Reading a minibinder's interface with a bacterial YEATS domain-containing protein

The surface this binder covers is made mostly of loops, with a short stretch of strand alongside. It belongs to a bacterial YEATS domain-containing protein, and the sequence shown may be just one domain of it.

Target: MNLRLRNAWKYTGDDLWDWRVFLEDDGTGDLDEVEWVEYLLHPTFPQPRRIRKDRDSQFSLSTRGWGVFLIRAFAHTRDGEKIKLQHQLHLSYDPEEGETD

Starting minibinder, 87 residues: NNQLFFNGSIPLYGEIWIQIKGKPEPLLYEKDIKDFFLKKQEKKYKKIKRKYKDVIRVVYVLFFENGSQINLEVTRKKGKFEVEYPQ

The two are predicted to dock like this:
């Protein structure tokens, strides 16, 4: 499977960000094999286990925060596989919106 | 009242996390906190401010018996120790 995580962010002032993390298949179609994603956030988030099932948004999770950390996730496939994913969250003070490669 | 609480409940346990300017990762200052008297928390806040320069936020992560978690920001303004709920 060719699956990876990316994040996008926007600085909103006061050392706080809106950001999102989502699944990427780089055009292979492997997103269609994913049923749902569980994200494991830093303990400084309330309810740090977040479930996303929306394929059309690439299983996107949008939230608001202030610290960077290693995001862990599991992609649950339609055939019952559980794929472990990790992504270092990136945030920037640059006032323009950003996105990881 | 003389203790940290939320909706009439005292937390089961807690953690203190710090945001420091110029350091992108949250810093865990203390875990497994079980004593929530405000005087003790004020002493910890003063110790944090002495130990670290440029502290942006001091955040308590509080866990309750029912499994809920809330985060509180703690500040000191004009010599007063204050507790704020994050928005």
């Amino acid at each position: 499977m060719n699956l990876r995580l990316r994040n996008a962010w926007k600085y909103t002032g006061d050392d706080l960000w809106d950001w999102r993390v989502f699944l990427e298949d780089d055009g292979t179609g492997d997103l269609d094999e994913v049923e749902w994603v569980e994200y494991l956030l830093h303990p400084t988030f309330p309810q740090p286990r977040r479930i996303r099932k929306d394929r059309d948004s690439q299983f996107s999770l949008s939230t608001r925060g202030w610290g960077v950390f290693l995001i862990r996730a599991f992609a649950h496939t339609r055939d019952g596989e559980k794929i472990k994913l990790q992504h270092q969250l990136h945030l920037s003070y640059d006032p323009e919106e950003g996105e990881t490669d | 009242n003389n203790q940290l609480f939320f909706n009439g409940s005292i937390p089961l346990y807690g953690e203190i996390w710090i945001q420091i300017k110029g350091k992108p990762e949250p810093l865990l200052y203390e875990k497994d906190i079980k004593d929530f008297f405000l005087k003790k928390q004020e002493k910890k806040y003063k110790k944090i401010k002495r130990k670290y320069k440029d502290v942006i936020r001091v955040v308590y992560v509080l866990f309750f018996e029912n499994g809920s978690q809330i985060n509180l920001e703690v500040t000191r303004k004009k010599g007063k120790f204050e507790v704020e709920y994050p928005q």

All structures and effects described here come from computation, and none is measured by experiment.

On the target, the site includes Asp14 through Trp17, a loop from His42 to Pro48, and a loop carrying Trp66, Gly67 and Val68. Together they offer rings to lean against and backbone groups for hydrogen bonding. Each trial makes an edit to the best binder so far, called the parent, and is judged against it.

1. Gln19, on the binder's first strand, rests against the target's Trp66. If you were to order Gln19Phe, would you expect it to bind better or worse than the parent? Result: Worse; predicted binding drops sharply. The variant has no reliable placement on the target, so its contacts cannot be read. The site may need glutamine's polar amide more than another ring.

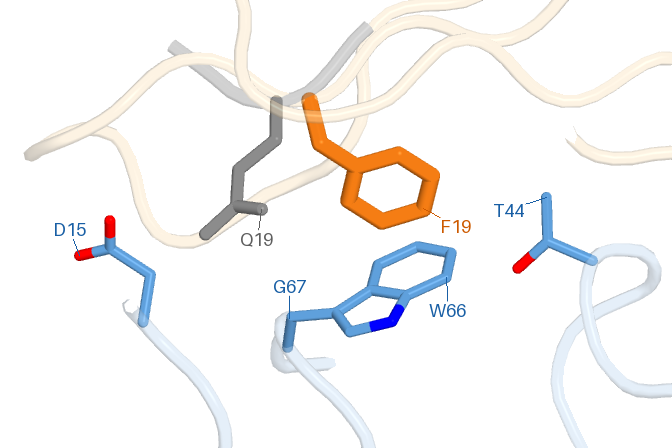
Gln19Phe, with the old side chain in gray, the new one in orange, and target residues Asp15, Thr44, Trp66 and Gly67 in blue. These views use one predicted model apiece and draw its polar contacts as dashes; the text follows the consensus of the predictions, so the two can differ.

2. Methionine is flexible and closer to glutamine in shape. Would you estimate that Gln19Met, at the same contact with target Trp66, improves, impairs or maintains binding? Result: It likely impairs binding, and the starting design remains the parent. The modelled arrangement is again uncertain, but a similar shape apparently cannot stand in for the amide.

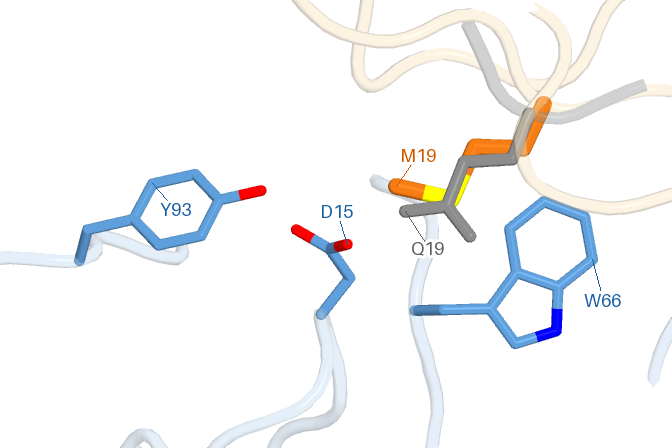
Gln19Met, shown with target residues Asp15, Trp66 and Tyr93.

3. Phe63, on the binder's third strand, has no consistent contact with the target. What happens to binding when Phe63Tyr adds a hydroxyl to its ring? Result: Predicted binding improves greatly, and this variant becomes the parent. Tyr63 only grazes target Pro43, too little to explain so large a gain. The hydroxyl may suit a partly exposed edge or help neighbouring residues settle.

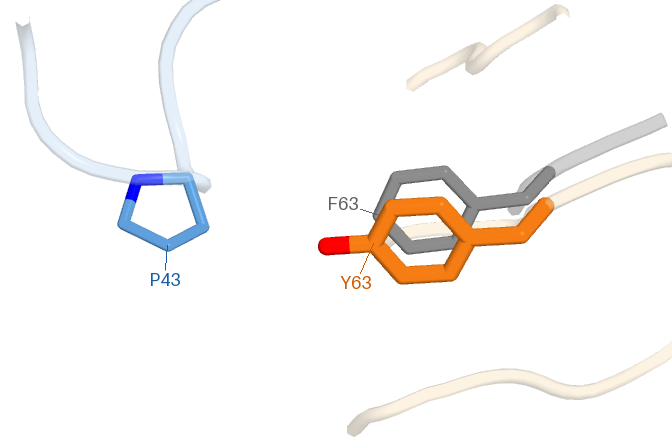
Phe63Tyr, shown with the target's Pro43.

4. In this parent, binder Gln19 touches target Trp66 and also hydrogen-bonds to the backbone of target Asp15. Does Gln19Leu bind better or worse? Result: Much worse, by prediction, with no dependable bound arrangement. Leucine, like phenylalanine and methionine, cannot reproduce the amide's hydrogen bonding, which offers a common explanation for all three losses.

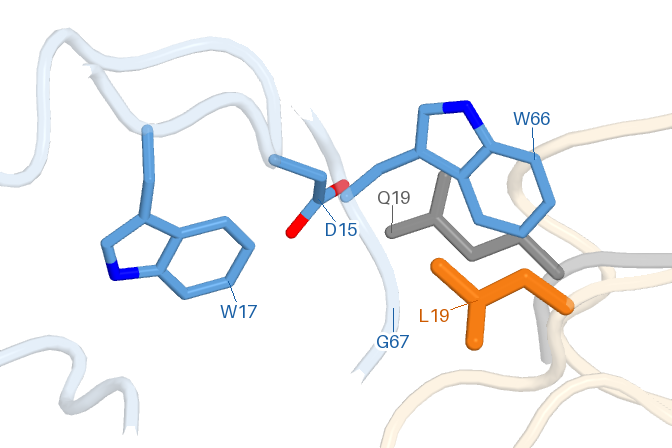
Gln19Leu among target residues Asp15, Trp17, Trp66 and Gly67.

5. Val61, on the binder's third strand, sits against target Pro43 and Thr44. Would the extra carbon of Val61Ile improve, impair or maintain binding? Result: It is predicted to impair binding severely. Isoleucine touches the same target residues, so the contacts alone do not explain the loss. Perhaps the fit is already snug, and added bulk pushes the loop away.

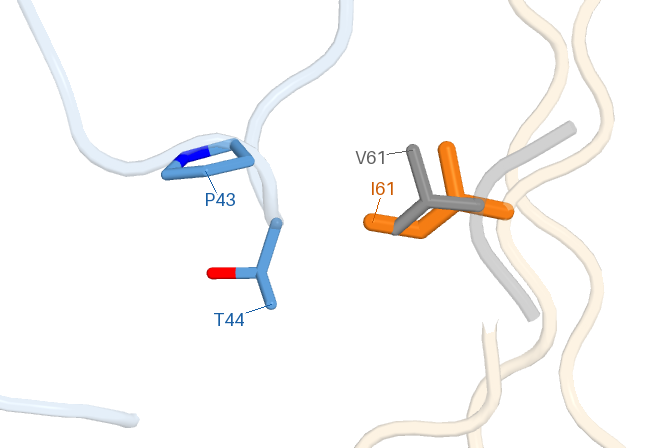
Val61Ile beside the target's Pro43 and Thr44.

6. Gln69, on the binder's fourth strand, hydrogen-bonds to the target backbone at Pro43 and Phe45 and leans on target Pro48. What happens when the binder carries Gln69Ile? Result: Computed binding deteriorates greatly. Ile69 still meets Pro48 but loses the hydrogen bonds, while binder Asn71 trades its backbone partner from target Thr44 to Phe45. Nonpolar contact seems a poor substitute for an amide that holds this loop by its backbone.

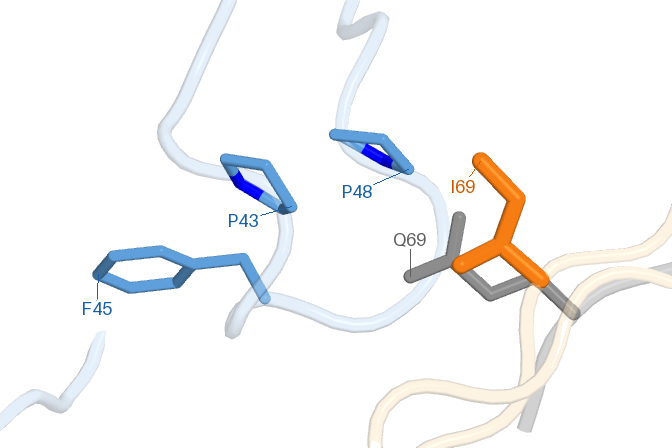
Gln69Ile with target residues Pro43, Phe45 and Pro48.

7. Pro26, in a binder loop, nestles against target His42, Trp66 and Gly67. Would a Pro26Ser variant bind better or worse than the parent? Result: Worse; predicted binding falls steeply, and the binder cannot be placed with confidence. Serine is polar and more flexible, so it plausibly gives up both the ring's packing and its restraint on the loop.

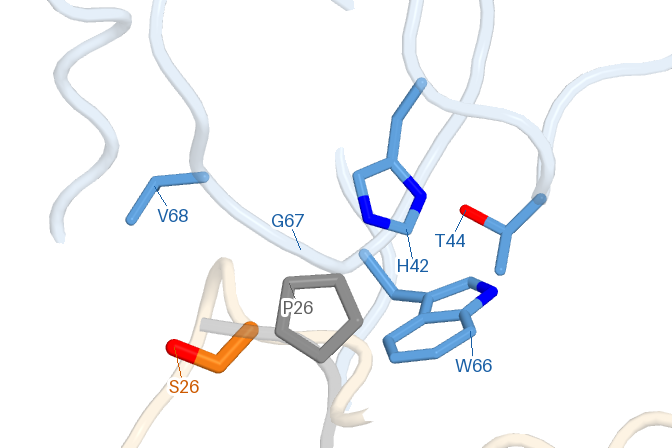
Pro26Ser laid onto the parent's pose, with target residues His42, Thr44, Trp66, Gly67 and Val68.

8. Binder Pro24 touches target Val68, and their backbones share a hydrogen bond. Do you expect Pro24Val to improve, impair or maintain binding? Result: It likely maintains binding, and the parent stays. Val24 keeps both interactions and reaches target Trp17. New hydrogen bonds also link binder Gly22 to target Tyr93 and binder Asn71 to target Pro43, without evident benefit. The preserved backbone pairing may be what counts here.

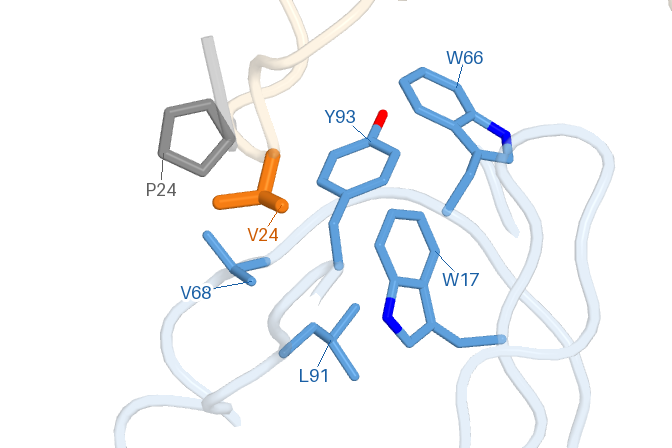
Pro24Val with target residues Trp17, Trp66, Val68, Leu91 and Tyr93.

9. What happens to binding when Pro26Leu puts a larger nonpolar side chain where proline meets target His42, Trp66 and Gly67? Result: Binding is expected to deteriorate badly. No trustworthy bound structure emerges. Nonpolar character alone appears insufficient, which points toward proline's compact shape or its constrained backbone.

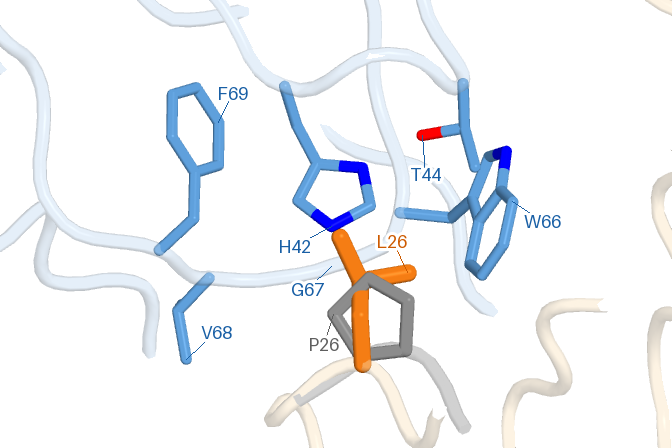
Pro26Leu with target residues including His42, Trp66, Gly67 and Phe69.

10. Ile56, on the binder's third strand, lies against target Asp15. Suppose you order the slightly smaller Ile56Val: does it bind better or worse? Result: Neither; predicted binding is about the same, and the edit is not kept. Valine still touches Asp15, so isoleucine's extra carbon probably contributes little.

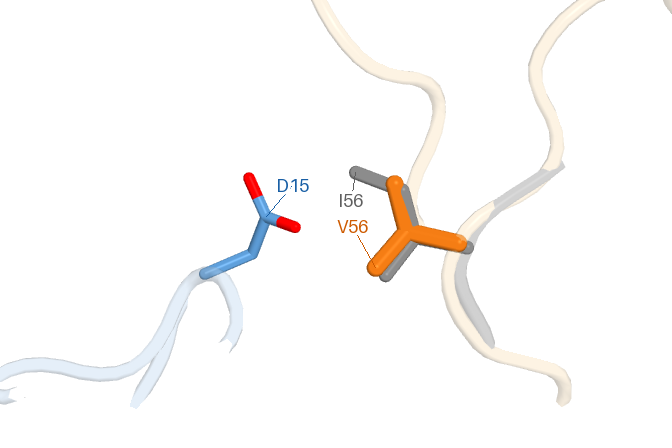
Ile56Val next to the target's Asp15.

11. Lys21, in a binder loop, forms a salt bridge with target Asp15. What is your estimate for Lys21Pro: does it improve, impair or maintain binding? Result: It likely improves binding, and the new parent carries Lys21Pro + Phe63Tyr. The salt bridge is gone and Pro21 makes no lasting target contact, so the gain appears indirect. Proline may stiffen the loop in a shape suited to binding, outweighing a charge pair that competes with water.

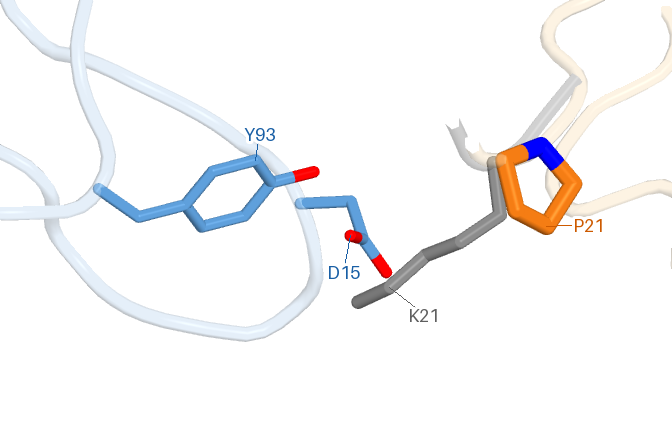
Lys21Pro, shown with target residues Asp15 and Tyr93.

12. Return to binder Pro24, with its packing and backbone hydrogen bond to target Val68. What happens with the much larger side chain of Pro24Tyr? Result: Predicted binding stays level, so proline remains. Tyr24 preserves those interactions, spreads across target Trp17, Leu91, Ser92 and Tyr93, and hydrogen-bonds to the Tyr93 backbone. As with valine, extra contacts bring no clear gain, suggesting again that the backbone pairing matters most.

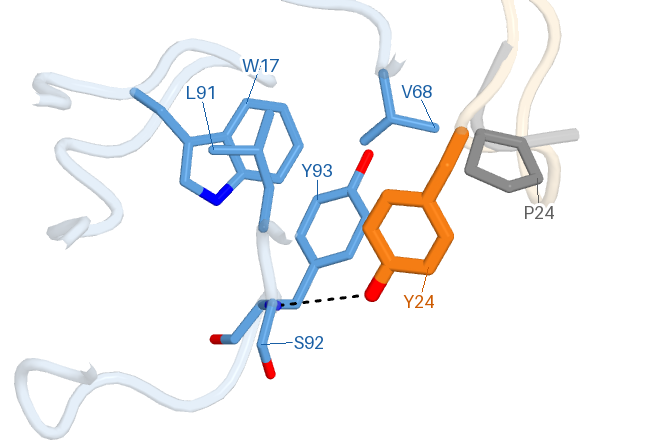
Pro24Tyr with target residues Trp17, Val68, Leu91, Ser92 and Tyr93.

13. Pro26Ala offers a small nonpolar side chain in place of the ring that touches target His42, Trp66 and Gly67. Is it a better or worse binder than the parent? Result: Far worse in the prediction. Ala26 retains contact with Trp66 but loses His42 and Gly67. A methyl group apparently cannot fill the space that the ring occupies, and the loop may also loosen.

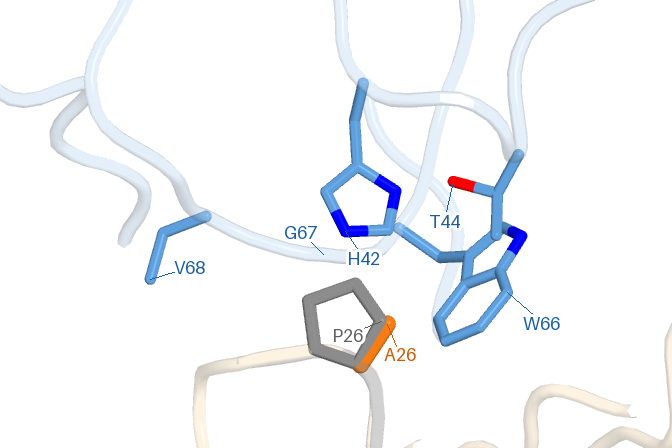
Pro26Ala among target residues His42, Thr44, Trp66, Gly67 and Val68.

14. Glutamine could offer hydrogen bonds where binder Pro26 meets target His42, Trp66 and Gly67. Would Pro26Gln improve, impair or maintain binding? Result: It is predicted to impair binding heavily, leaving the binder's position unresolved. With serine, leucine and alanine also losing, the likeliest requirement is proline's own geometry.

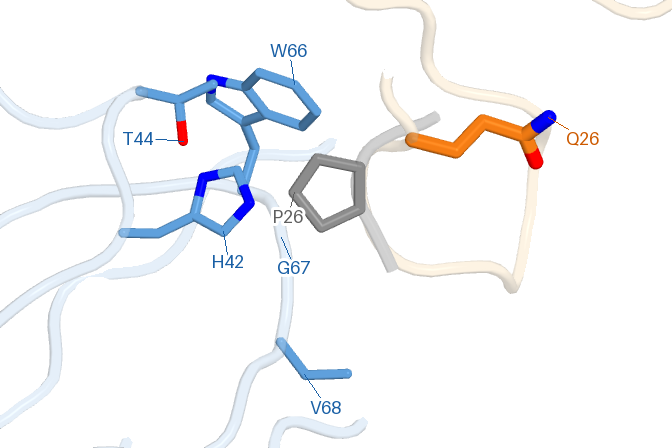
Pro26Gln overlaid on the parent's pose, with target residues His42, Thr44, Trp66, Gly67 and Val68.

15. Pro86, in the binder's tail, has no regular partner on the target. What happens to binding with Pro86Leu? Result: Modelled binding improves, and the edit joins Lys21Pro + Phe63Tyr in the parent. Leu86 just brushes target Pro46. That small nonpolar contact or a freer tail might help, though so light a touch does not settle the cause.

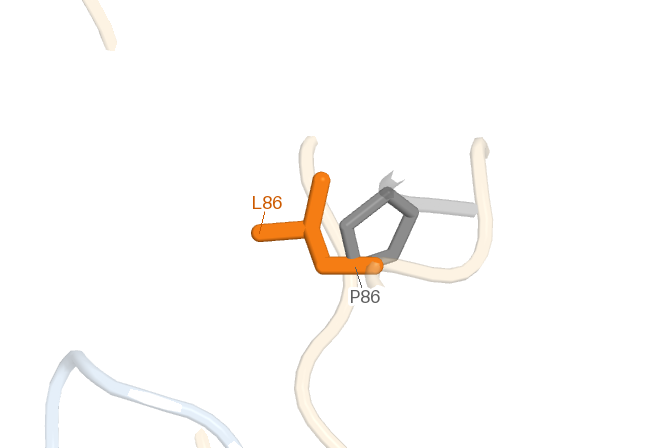
Pro86Leu, with no target residue near enough to be drawn.

16. Glu25, between the binder's Pro24 and Pro26, lies against target Val68. Would you expect Glu25Ile, which offers that valine a nonpolar neighbour, to bind better or worse? Result: Worse; computed binding drops a long way, and no convincing placement is found. Isoleucine branches close to the backbone and may distort the loop, or the lost charge may matter. This trial cannot separate the two.

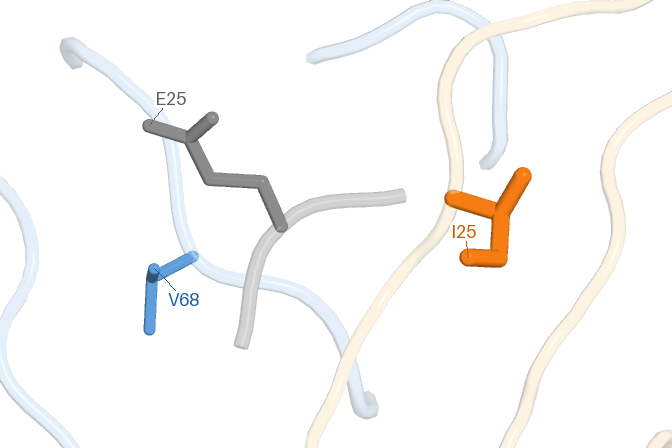
Glu25Ile superimposed on the parent's pose, with the target's Val68.

17. Binder Leu86 makes only glancing contact with target Pro46, and aromatic rings often stack on proline. Does Leu86Tyr improve, impair or maintain binding? Result: It is expected to impair binding greatly, so leucine stays. Tyr86 does lie more fully against Pro46, so the loss is not for want of contact. Its bulky ring or hydroxyl may be harder to accommodate than leucine.

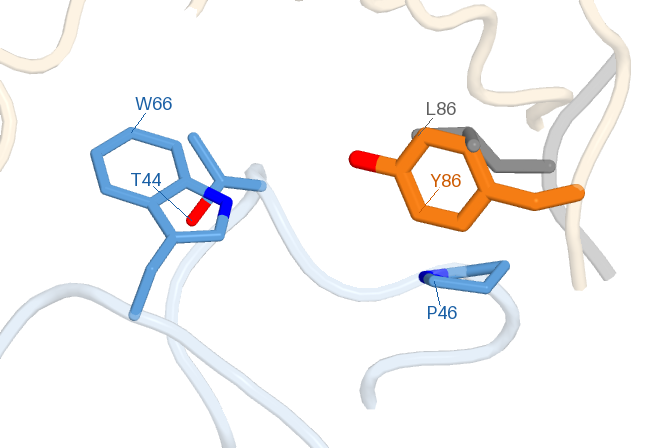
Leu86Tyr with target residues Thr44, Pro46 and Trp66.

18. Arg57, on the binder's third strand, hydrogen-bonds to the target backbone at Asp14 and Asp15 and lies along target Leu16 and Trp66. What happens when the binder carries Arg57Gln? Result: Predicted binding deteriorates sharply, with no well-defined complex, and the parent stands. Glutamine is shorter and neutral, so it probably lacks both arginine's reach and its attraction to this acidic loop.

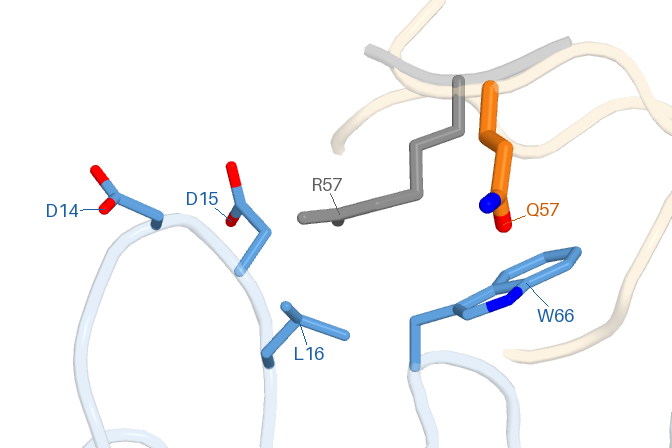
Arg57Gln with target residues Asp14, Asp15, Leu16 and Trp66.

The best design overall is Lys21Pro + Phe63Tyr + Pro86Leu. It is predicted to bind far better than the start, and its interface is modelled with confidence.

Final binder: NNQLFFNGSIPLYGEIWIQIPGKPEPLLYEKDIKDFFLKKQEKKYKKIKRKYKDVIRVVYVLYFENGSQINLEVTRKKGKFEVEYLQ

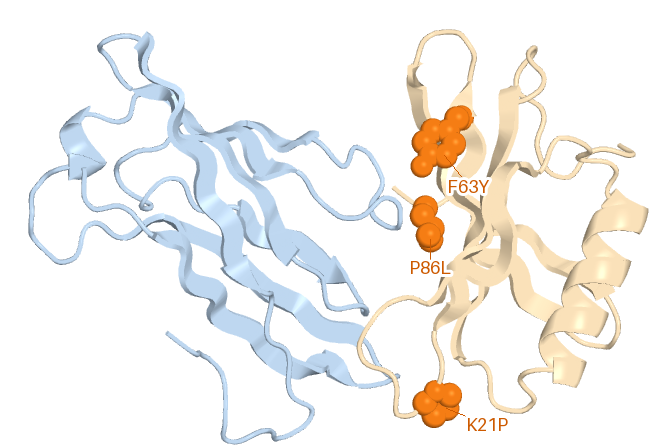
The whole final complex, with the target in pale blue, the binder in pale orange, and side chains that differ from the start as orange spheres.

So what does this target want from a binder? The predictions favor polar side chains that reach the backbone of its loops: binder Gln19 at target Asp15, binder Arg57 at target Asp14 and Asp15, and binder Gln69 at target Pro43 and Phe45. They also favor compact packing, with binder Pro26 against target His42, Trp66 and Gly67, and valine over isoleucine at binder position 61. The binder's Trp17, Val59 and Asn71 complete the modelled interface, but no trial tests them.

The predicted gains lie at the margins, with tyrosine at binder position 63, proline at 21 and leucine at 86. Binder position 24 accepts valine or tyrosine, both keeping the backbone bond to target Val68, and position 56 accepts valine. The predictions argue against making the binder's Gln19, Glu25 or Gln69 nonpolar, trading Arg57 for a shorter neutral residue, replacing Pro26, or enlarging Val61 or Leu86.